Engineer: How does a small helical protein cover a patch of exposed hydrocarbon while accommodating the charged side chains around it? That is the problem at this helical site on an acyl-CoA dehydrogenase from a Poribacteria bacterium.

The target sequence is: MKRAREKVQKKGEKYIDYWIGRLEFGIGYLEMIFAVRQASIAETNGKPAEANYHAKIALEFACWALASYANVAQDRSDLGSIAVLNEYVHRPLKAKISEMNQ

The starting minibinder, 82 residues long, is: DDDDDDDDAELRRRLEIIAELVSKDSPDAIEEAAQILFDIIKKSKDPDDVGWHILRFFANTDAFELLIILLFALADYLQRQQ

Modelled complex:
């Protein structure tokens, strides 16, 4: 009884950790999107230093979201999603920041 | 060939098509949107600049969650191409 109960609690803890990791990804993604919006507004208003500041924040949250997802990745589909997020979110943000710094 | 404004307008038009397809909540439409996105980036002369315009487009919409749906669909599409 006691050993079976402990195994169920440990399995439940892993399930909760997996859920938390996916929630952290969602939060990081939303914060990244909000920062991209702020960078876009700053660009439209002709404020390149402000746009650069917000783009750097977006990159930080993109990195955090990627790390959160990678921490709980379980299969090849998850690895493919990490690769797409790196290629189509992280790299364009990094390149844009480099462009802004010139 | 320096018609950047025409290229931006065409990109925006294609992204509007993609957003419409993703919003239909149909697996076939979402996969079609992913294929169009992949084609845009693959044929681009500057894929990182196009990537920035894609992020900016979805970040300025009420449906910014469509981008994450699209990116996961793209990951699925690319996996099947391998």
């Amino acid at each position: 009884m006691k050993r079976a109960r402990e195994k169920v609690q440990k399995k439940g803890e892993k399930y909760i950790d997996y859920w938390i990791g996916r929630l952290e990804f969602g939060i990081g993604y939303l914060e990244m999107i909000f920062a991209v919006r702020q960078a876009s507004i700053a660009e439209t208003n002709g404020k390149p230093a402000e746009a650069n500041y917000h783009a750097k924040i977006a990159l930080e949250f993109a990195c955090w979201a990627l790390a959160s997802y990678a921490n709980v990745a379980q299969d090849r589909s998850d690895l493919g999603s990490i690769a797409v997020l790196n290629e189509y979110v992280h790299r364009p943000l990094k390149a844009k920041i480099s462009e802004m710094n010139q | 060939d320096d018609d950047d404004d025409d290229d931006d307008a065409e990109l925006r038009r294609r992204l509007e098509i993609i957003a419409e397809l993703v919003s239909k909540d149909s697996p076939d439409a979402i996969e079609e949107a992913a294929q169009i996105l992949f084609d845009i980036i693959k044929k681009s002369k500057d894929p990182d600049d196009v990537g920035w315009h894609i992020l900016r487009f979805f970040a300025n919409t009420d449906a910014f969650e469509l981008l994450i749906i699209l990116l996961f669909a793209l990951a699925d599409y690319l996996q099947r191409q391998q």

Analyst: The binder meets the site mainly through its helices 3 and 4, with some help from helix 2. Every structure and binding effect discussed here is inferred by computation, and none is measured. Each step is compared with the running best, initially the starting design.

Engineer: What does the replacement R56F do in binder helix 3?

Analyst: It is predicted to be strongly deleterious. Binder R56 lies against target S40 and forms a salt bridge with target E43, whereas the variant has no reliably modelled binding mode. The lost charge or the rigid ring could be responsible, and this step cannot separate them.

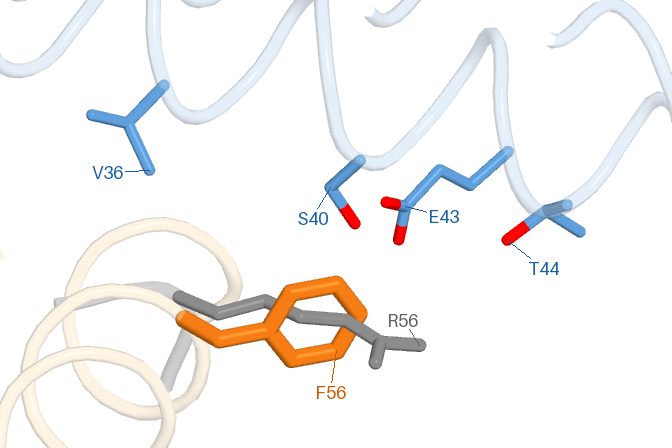
R56F near target V36, S40, E43 and T44, with the old side chain gray, the new one orange and target residues blue. Only one of the repeated predictions is pictured each time, with dashes for its possible hydrogen bonds; the text goes by what most predictions agree on, which may be fewer bonds.

Engineer: What about D48S in helix 3 with L71R in helix 4?

Analyst: The prediction is again strongly deleterious. Binder D48 touches target A95 and binder L71 rests on target V84, but the variant cannot be placed with confidence. Putting a charge against valine is a plausible cost, though neither replacement is tested alone.

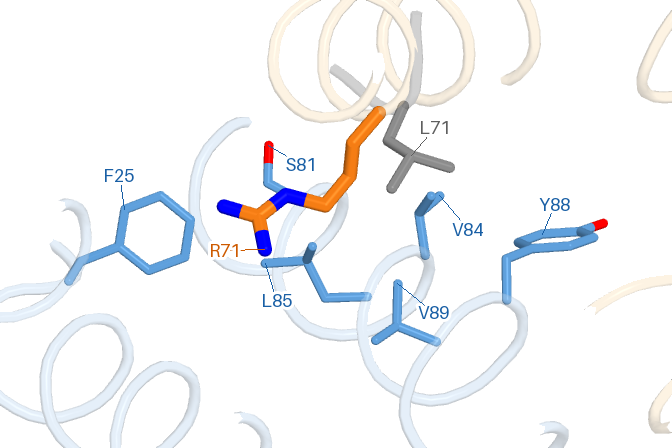
L71R laid onto the earlier design's pose, near target V84, L85 and Y88.

Engineer: How does W52E in helix 3 fare with Q79A in helix 4?

Analyst: Together they are predicted to be highly deleterious. Binder W52 spans target V36, L93 and K96, while binder Q79 meets target R76. No dependable complex emerges for the variant. Glutamate seems a poor substitute for a broad nonpolar ring, but the shortened side chain at 79 may contribute too.

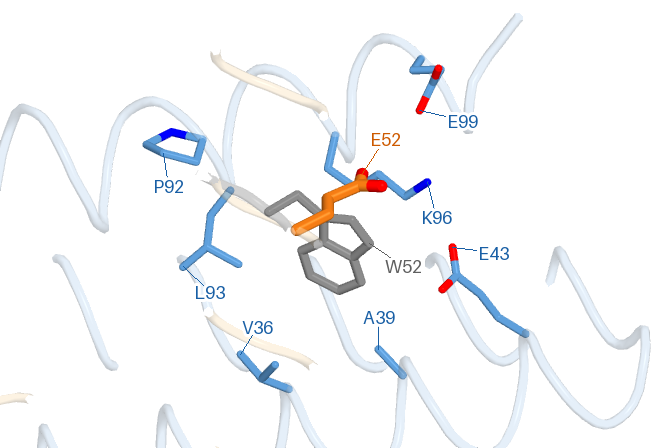
W52E superimposed on the earlier design's pose, near target V36, L93 and K96.

Engineer: Suppose helix 4 takes L71V and L78F.

Analyst: A large deleterious effect is predicted. Binder L71 sits against target V84, which binder L78 only grazes, and the variant's placement is uncertain. Valine has less reach and suits helices less well than leucine, while phenylalanine needs more room. Either could matter, even though both positions stay hydrophobic.

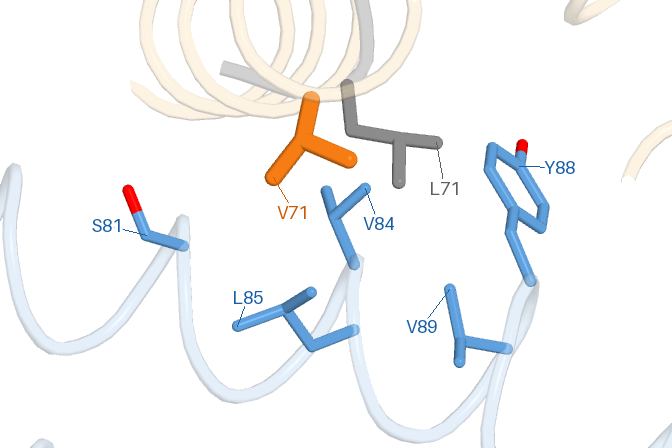
L71V beside target V84, L85 and Y88.

Engineer: What follows from L37F in helix 2 and F64E in helix 4?

Analyst: This pair is predicted to be beneficial and enters the running best. Binder L37 has no consistent partner, but F37 reaches target Y88. Binder F64 covers target L30 and I33, whereas E64 keeps I33 and adds a salt bridge to target R37 and a backbone hydrogen bond to target Y29. Aromatic packing and charge pairing are both reasonable explanations, and the credit cannot be divided.

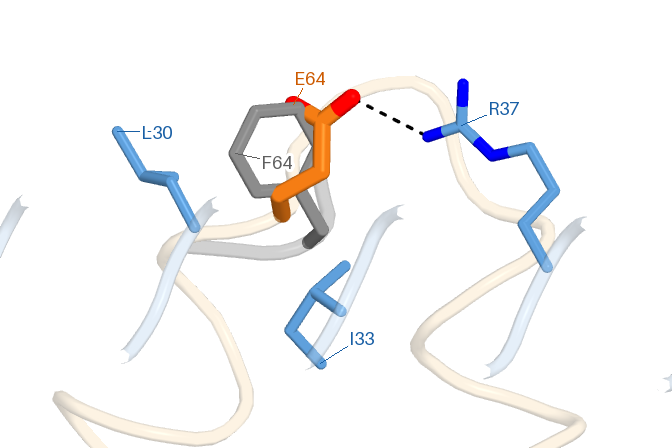
F64E among target L30, I33 and R37.

Engineer: And I68M, a turn farther along helix 4?

Analyst: It is predicted to be beneficial, so it is carried forward too. Both side chains lie against target F25 and Y29, and the backbone hydrogen bond to Y29 persists. Elsewhere, binder D48 gains target R91 and binder F72 gains target Y69. Removing isoleucine's branch near the backbone may let the helix settle differently, but the local contacts alone do not explain the gain.

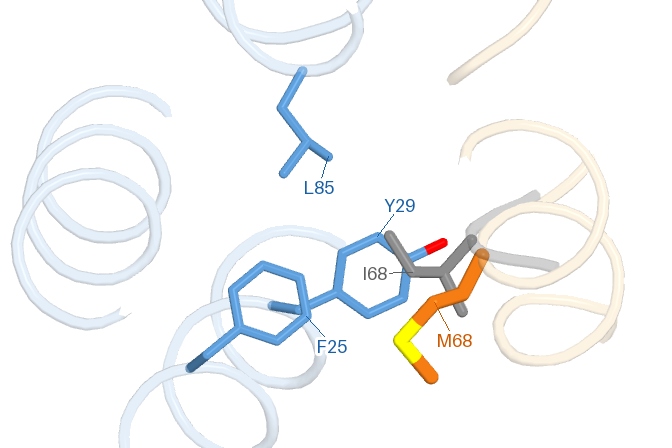
I68M next to target F25, Y29 and L85.

Engineer: What happens with G51S in helix 3 and L74A in helix 4?

Analyst: The predicted effect is beneficial, and both join the running best. Binder G51 only brushes target P92, while S51 sits against it. Binder L74 contacts target V84 and Y88, while A74 just grazes V84. Binder F38 now reaches Y88, and binder D48 reaches P92. Serine may fill a small gap and alanine may make room for F38, though neither effect is isolated.

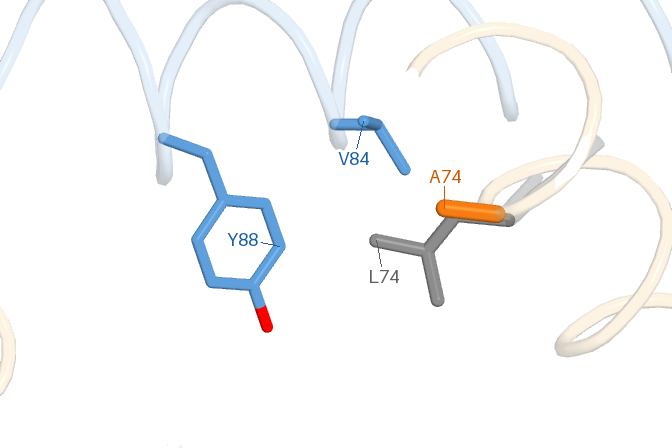
L74A beside target V84 and Y88.

Engineer: How about R56Y in helix 3 with A75F in helix 4?

Analyst: That step is predicted to be severely deleterious. In the running best, binder R56 pairs with target E43 and binder A75 nestles against target S81 and V84. The variant gives no trustworthy arrangement. A ring at 56 echoes R56F, but a ring in alanine's small space could also obstruct the interface.

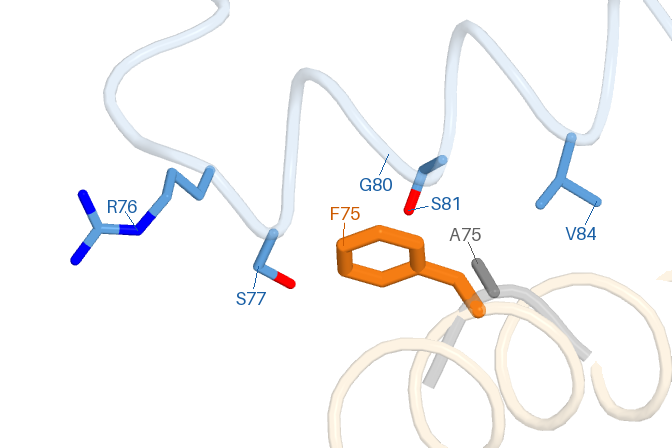
A75F near target G80, S81 and V84.

Engineer: What do A74F and D76E do in helix 4?

Analyst: They come out neutral in the prediction, leaving the running best unchanged. Binder F74 contacts target V84 and Y88, where alanine hardly reaches V84, but binder F38 loses Y88. One ring may simply substitute for another. Binder position 76 has no lasting target contact with either side chain.

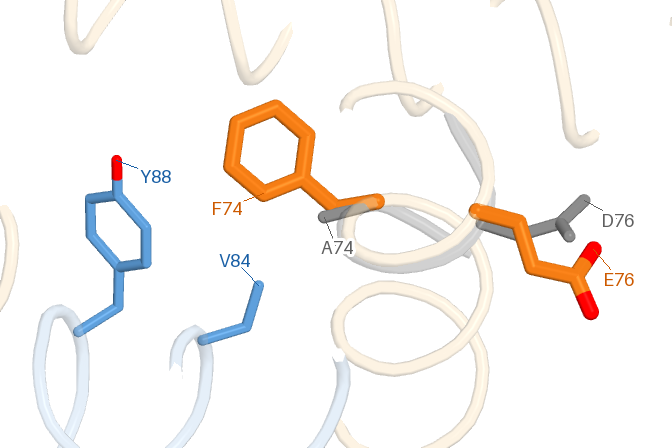
A74F and D76E, with target V84 and Y88.

Engineer: What if binder position 68 changes again, through M68L?

Analyst: Leucine is predicted to be neutral, and methionine stays. The contacts with target F25 and Y29 survive, as does the backbone hydrogen bond. Sulfur therefore seems unnecessary. Both residues lack isoleucine's branch next to the backbone, which fits the earlier inference.

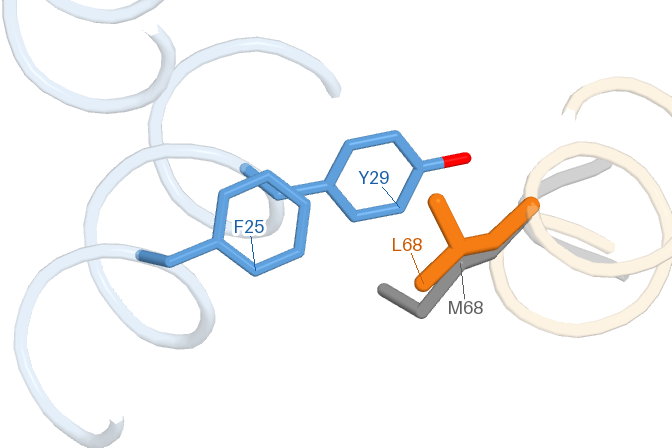
M68L against target F25 and Y29.

Engineer: And D48V with R56L, both in helix 3?

Analyst: The pair is predicted to be neutral and is not kept. Binder V48 retains target R91 and P92, but loses aspartate's salt bridge to R91 and its contact with target A95. Binder L56 gives up the bridge to target E43 and only skims target V36 and S40. Meanwhile binder S51 gains target Y88, and binder L55 shifts from target V89 and L93 to V36. Repacking may compensate, and the result suggests that lost charge alone does not explain R56F.

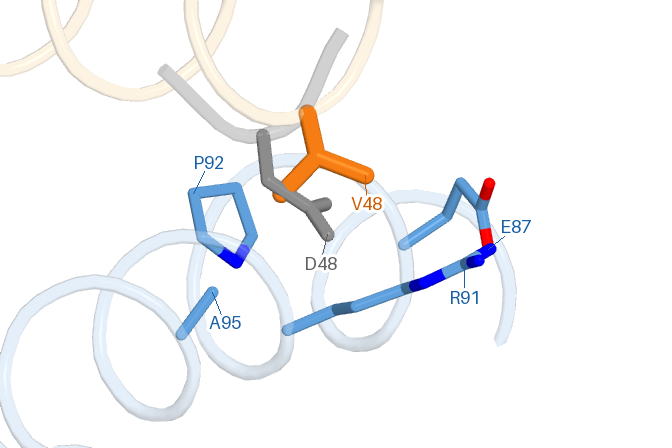
D48V near target R91, P92 and A95.

Engineer: What does D76E do by itself?

Analyst: Its predicted effect is neutral, so aspartate remains. Neither side chain at this helix 4 position steadily engages the target, and the charge is conserved. This also suggests that D76E hides no large effect of A74F in their joint step.

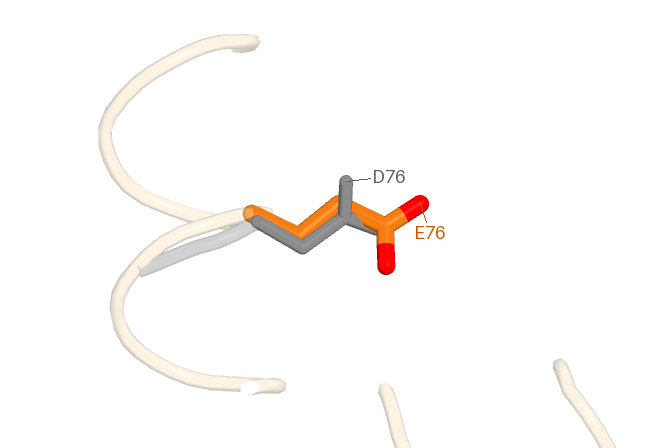
D76E, with no target residue close enough to be drawn.

Engineer: How does Q79M fare, near the end of helix 4?

Analyst: It is predicted to be neutral and is left out. Binder Q79 lightly touches target R76 and S77, whereas M79 lies against target R76 and G80, and binder A75 also gains G80. The extra contact at this edge brings no evident computed advantage.

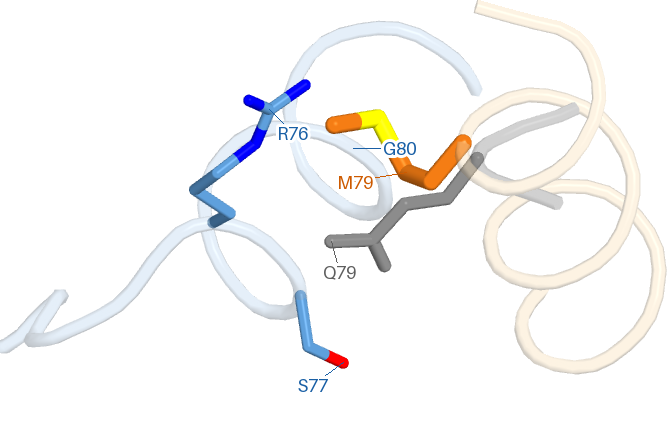
Q79M beside target R76, S77 and G80.

Engineer: What comes of S51K in helix 3 with E64H in helix 4?

Analyst: A deleterious effect is predicted, so neither is retained. Binder K51 keeps target P92, adds target Y88, and forms a salt bridge with target E87 and a hydrogen bond to its backbone. However, it also approaches the positive target R91. Binder H64 keeps target Y29 and I33 but loses target L30 and the bridge to target R37. Binder D62 loses its own R37 bridge, and binder D48 loses P92. Repulsion and lost charge pairing may outweigh the gains, with the blame unresolved.

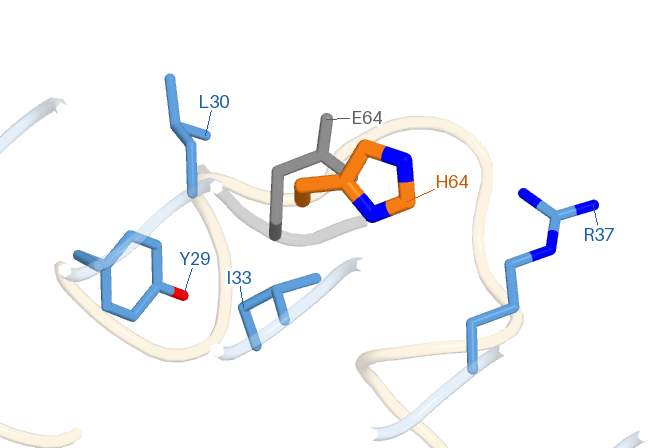
E64H among target Y29, L30, I33 and R37.

Engineer: What about A59V in helix 3?

Analyst: It is predicted to be strongly deleterious. Like alanine, binder V59 contacts target V36 and R37 and makes a backbone hydrogen bond to R37, and it adds target I33. Binder E64 loses target L30, while binder A75 gains target G80. These modest changes do not explain so large a penalty, although crowding or valine's weaker helix preference might.

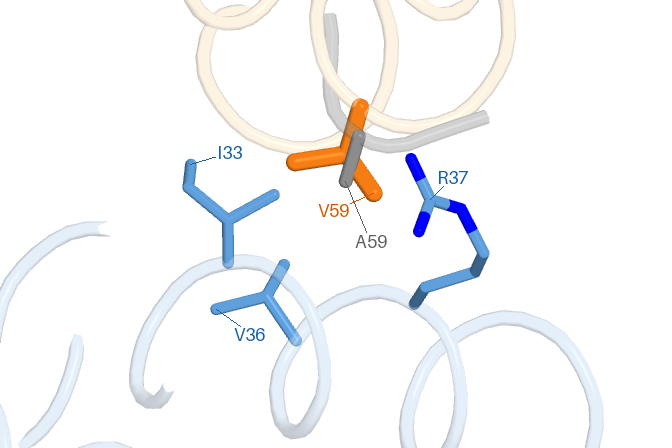
A59V against target I33, V36 and R37.

Engineer: How do F38A in helix 2 and A74H in helix 4 compare with the running best?

Analyst: Together they are predicted to be deleterious. Binder A38 loses the ring's contact with target Y88. Binder H74 touches and hydrogen bonds to Y88, where alanine only grazes target V84. Binder L71 also gains Y88, and binder F72 gains target L85. These additions may not repay the missing phenylalanine, or partly burying histidine may carry its own cost.

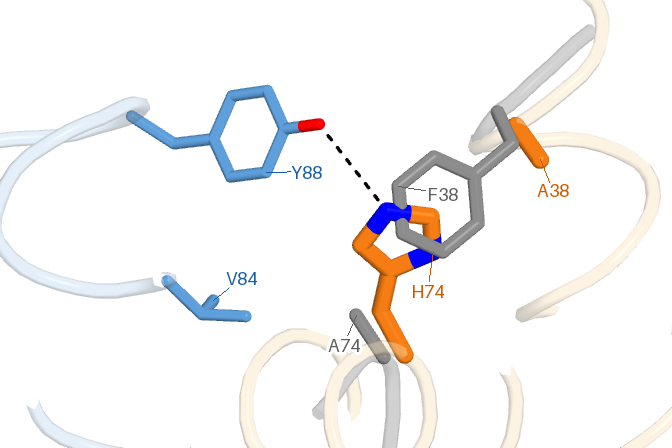
A74H and F38A near target V84 and Y88.

Engineer: And F72R in helix 4?

Analyst: The prediction is neutral, and phenylalanine stays. Binder F72 rests on target F25, Y69 and S81, while R72 only brushes Y69 and S81, and binder A75 gains target G80. The contacts do not explain why losing that packing is tolerated.

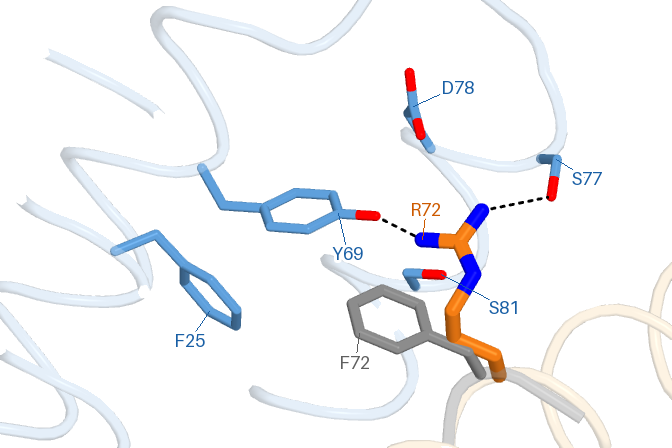
F72R near target F25, Y69 and S81.

Engineer: Which design is best overall?

Analyst: It is the one carrying L37F, G51S, F64E, I68M and L74A, a combination predicted to be strongly beneficial relative to the start, with a confidently modelled interface.

Its sequence is: DDDDDDDDAELRRRLEIIAELVSKDSPDAIEEAAQIFFDIIKKSKDPDDVSWHILRFFANTDAEELLMILLFAAADYLQRQQ

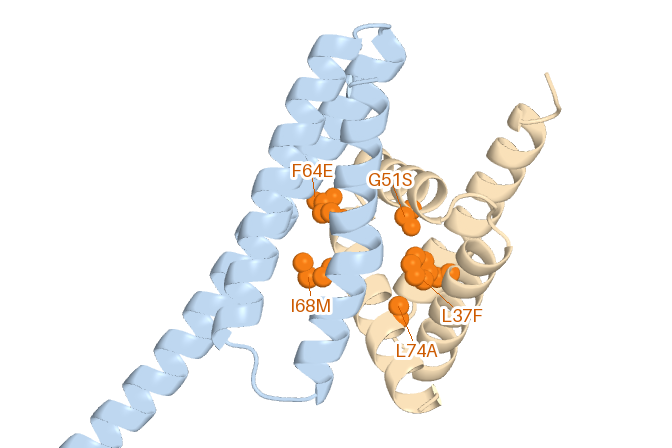
The whole final complex, with the target pale blue, the binder pale orange and side chains that differ from the start as orange spheres.

Engineer: What does this target want from a binder?

Analyst: The predictions favor fitted nonpolar surfaces bordered by complementary charge. Binder F37, F38 and I41 gather around target Y88, binder W52 and L55 cover target V36, V89 and L93, and binder L71 meets target V84. Methionine or leucine at binder 68 suits target F25 and Y29. The favored design also sets acidic binder D62 and E64 beside target R37 and has small residues at binder 51, 59, 74 and 75, although 74 tolerates phenylalanine. Binder 72, 76 and 79 accept the replacements tried.

The clearest things to avoid in the binder are phenylalanine at 56 and valine at 59. Paired steps add less certain warnings against charge at 52 or 71, a ring at 75, and removing F38 or E64. Added contacts do not by themselves improve predicted binding, so side chain shape appears to matter alongside chemistry.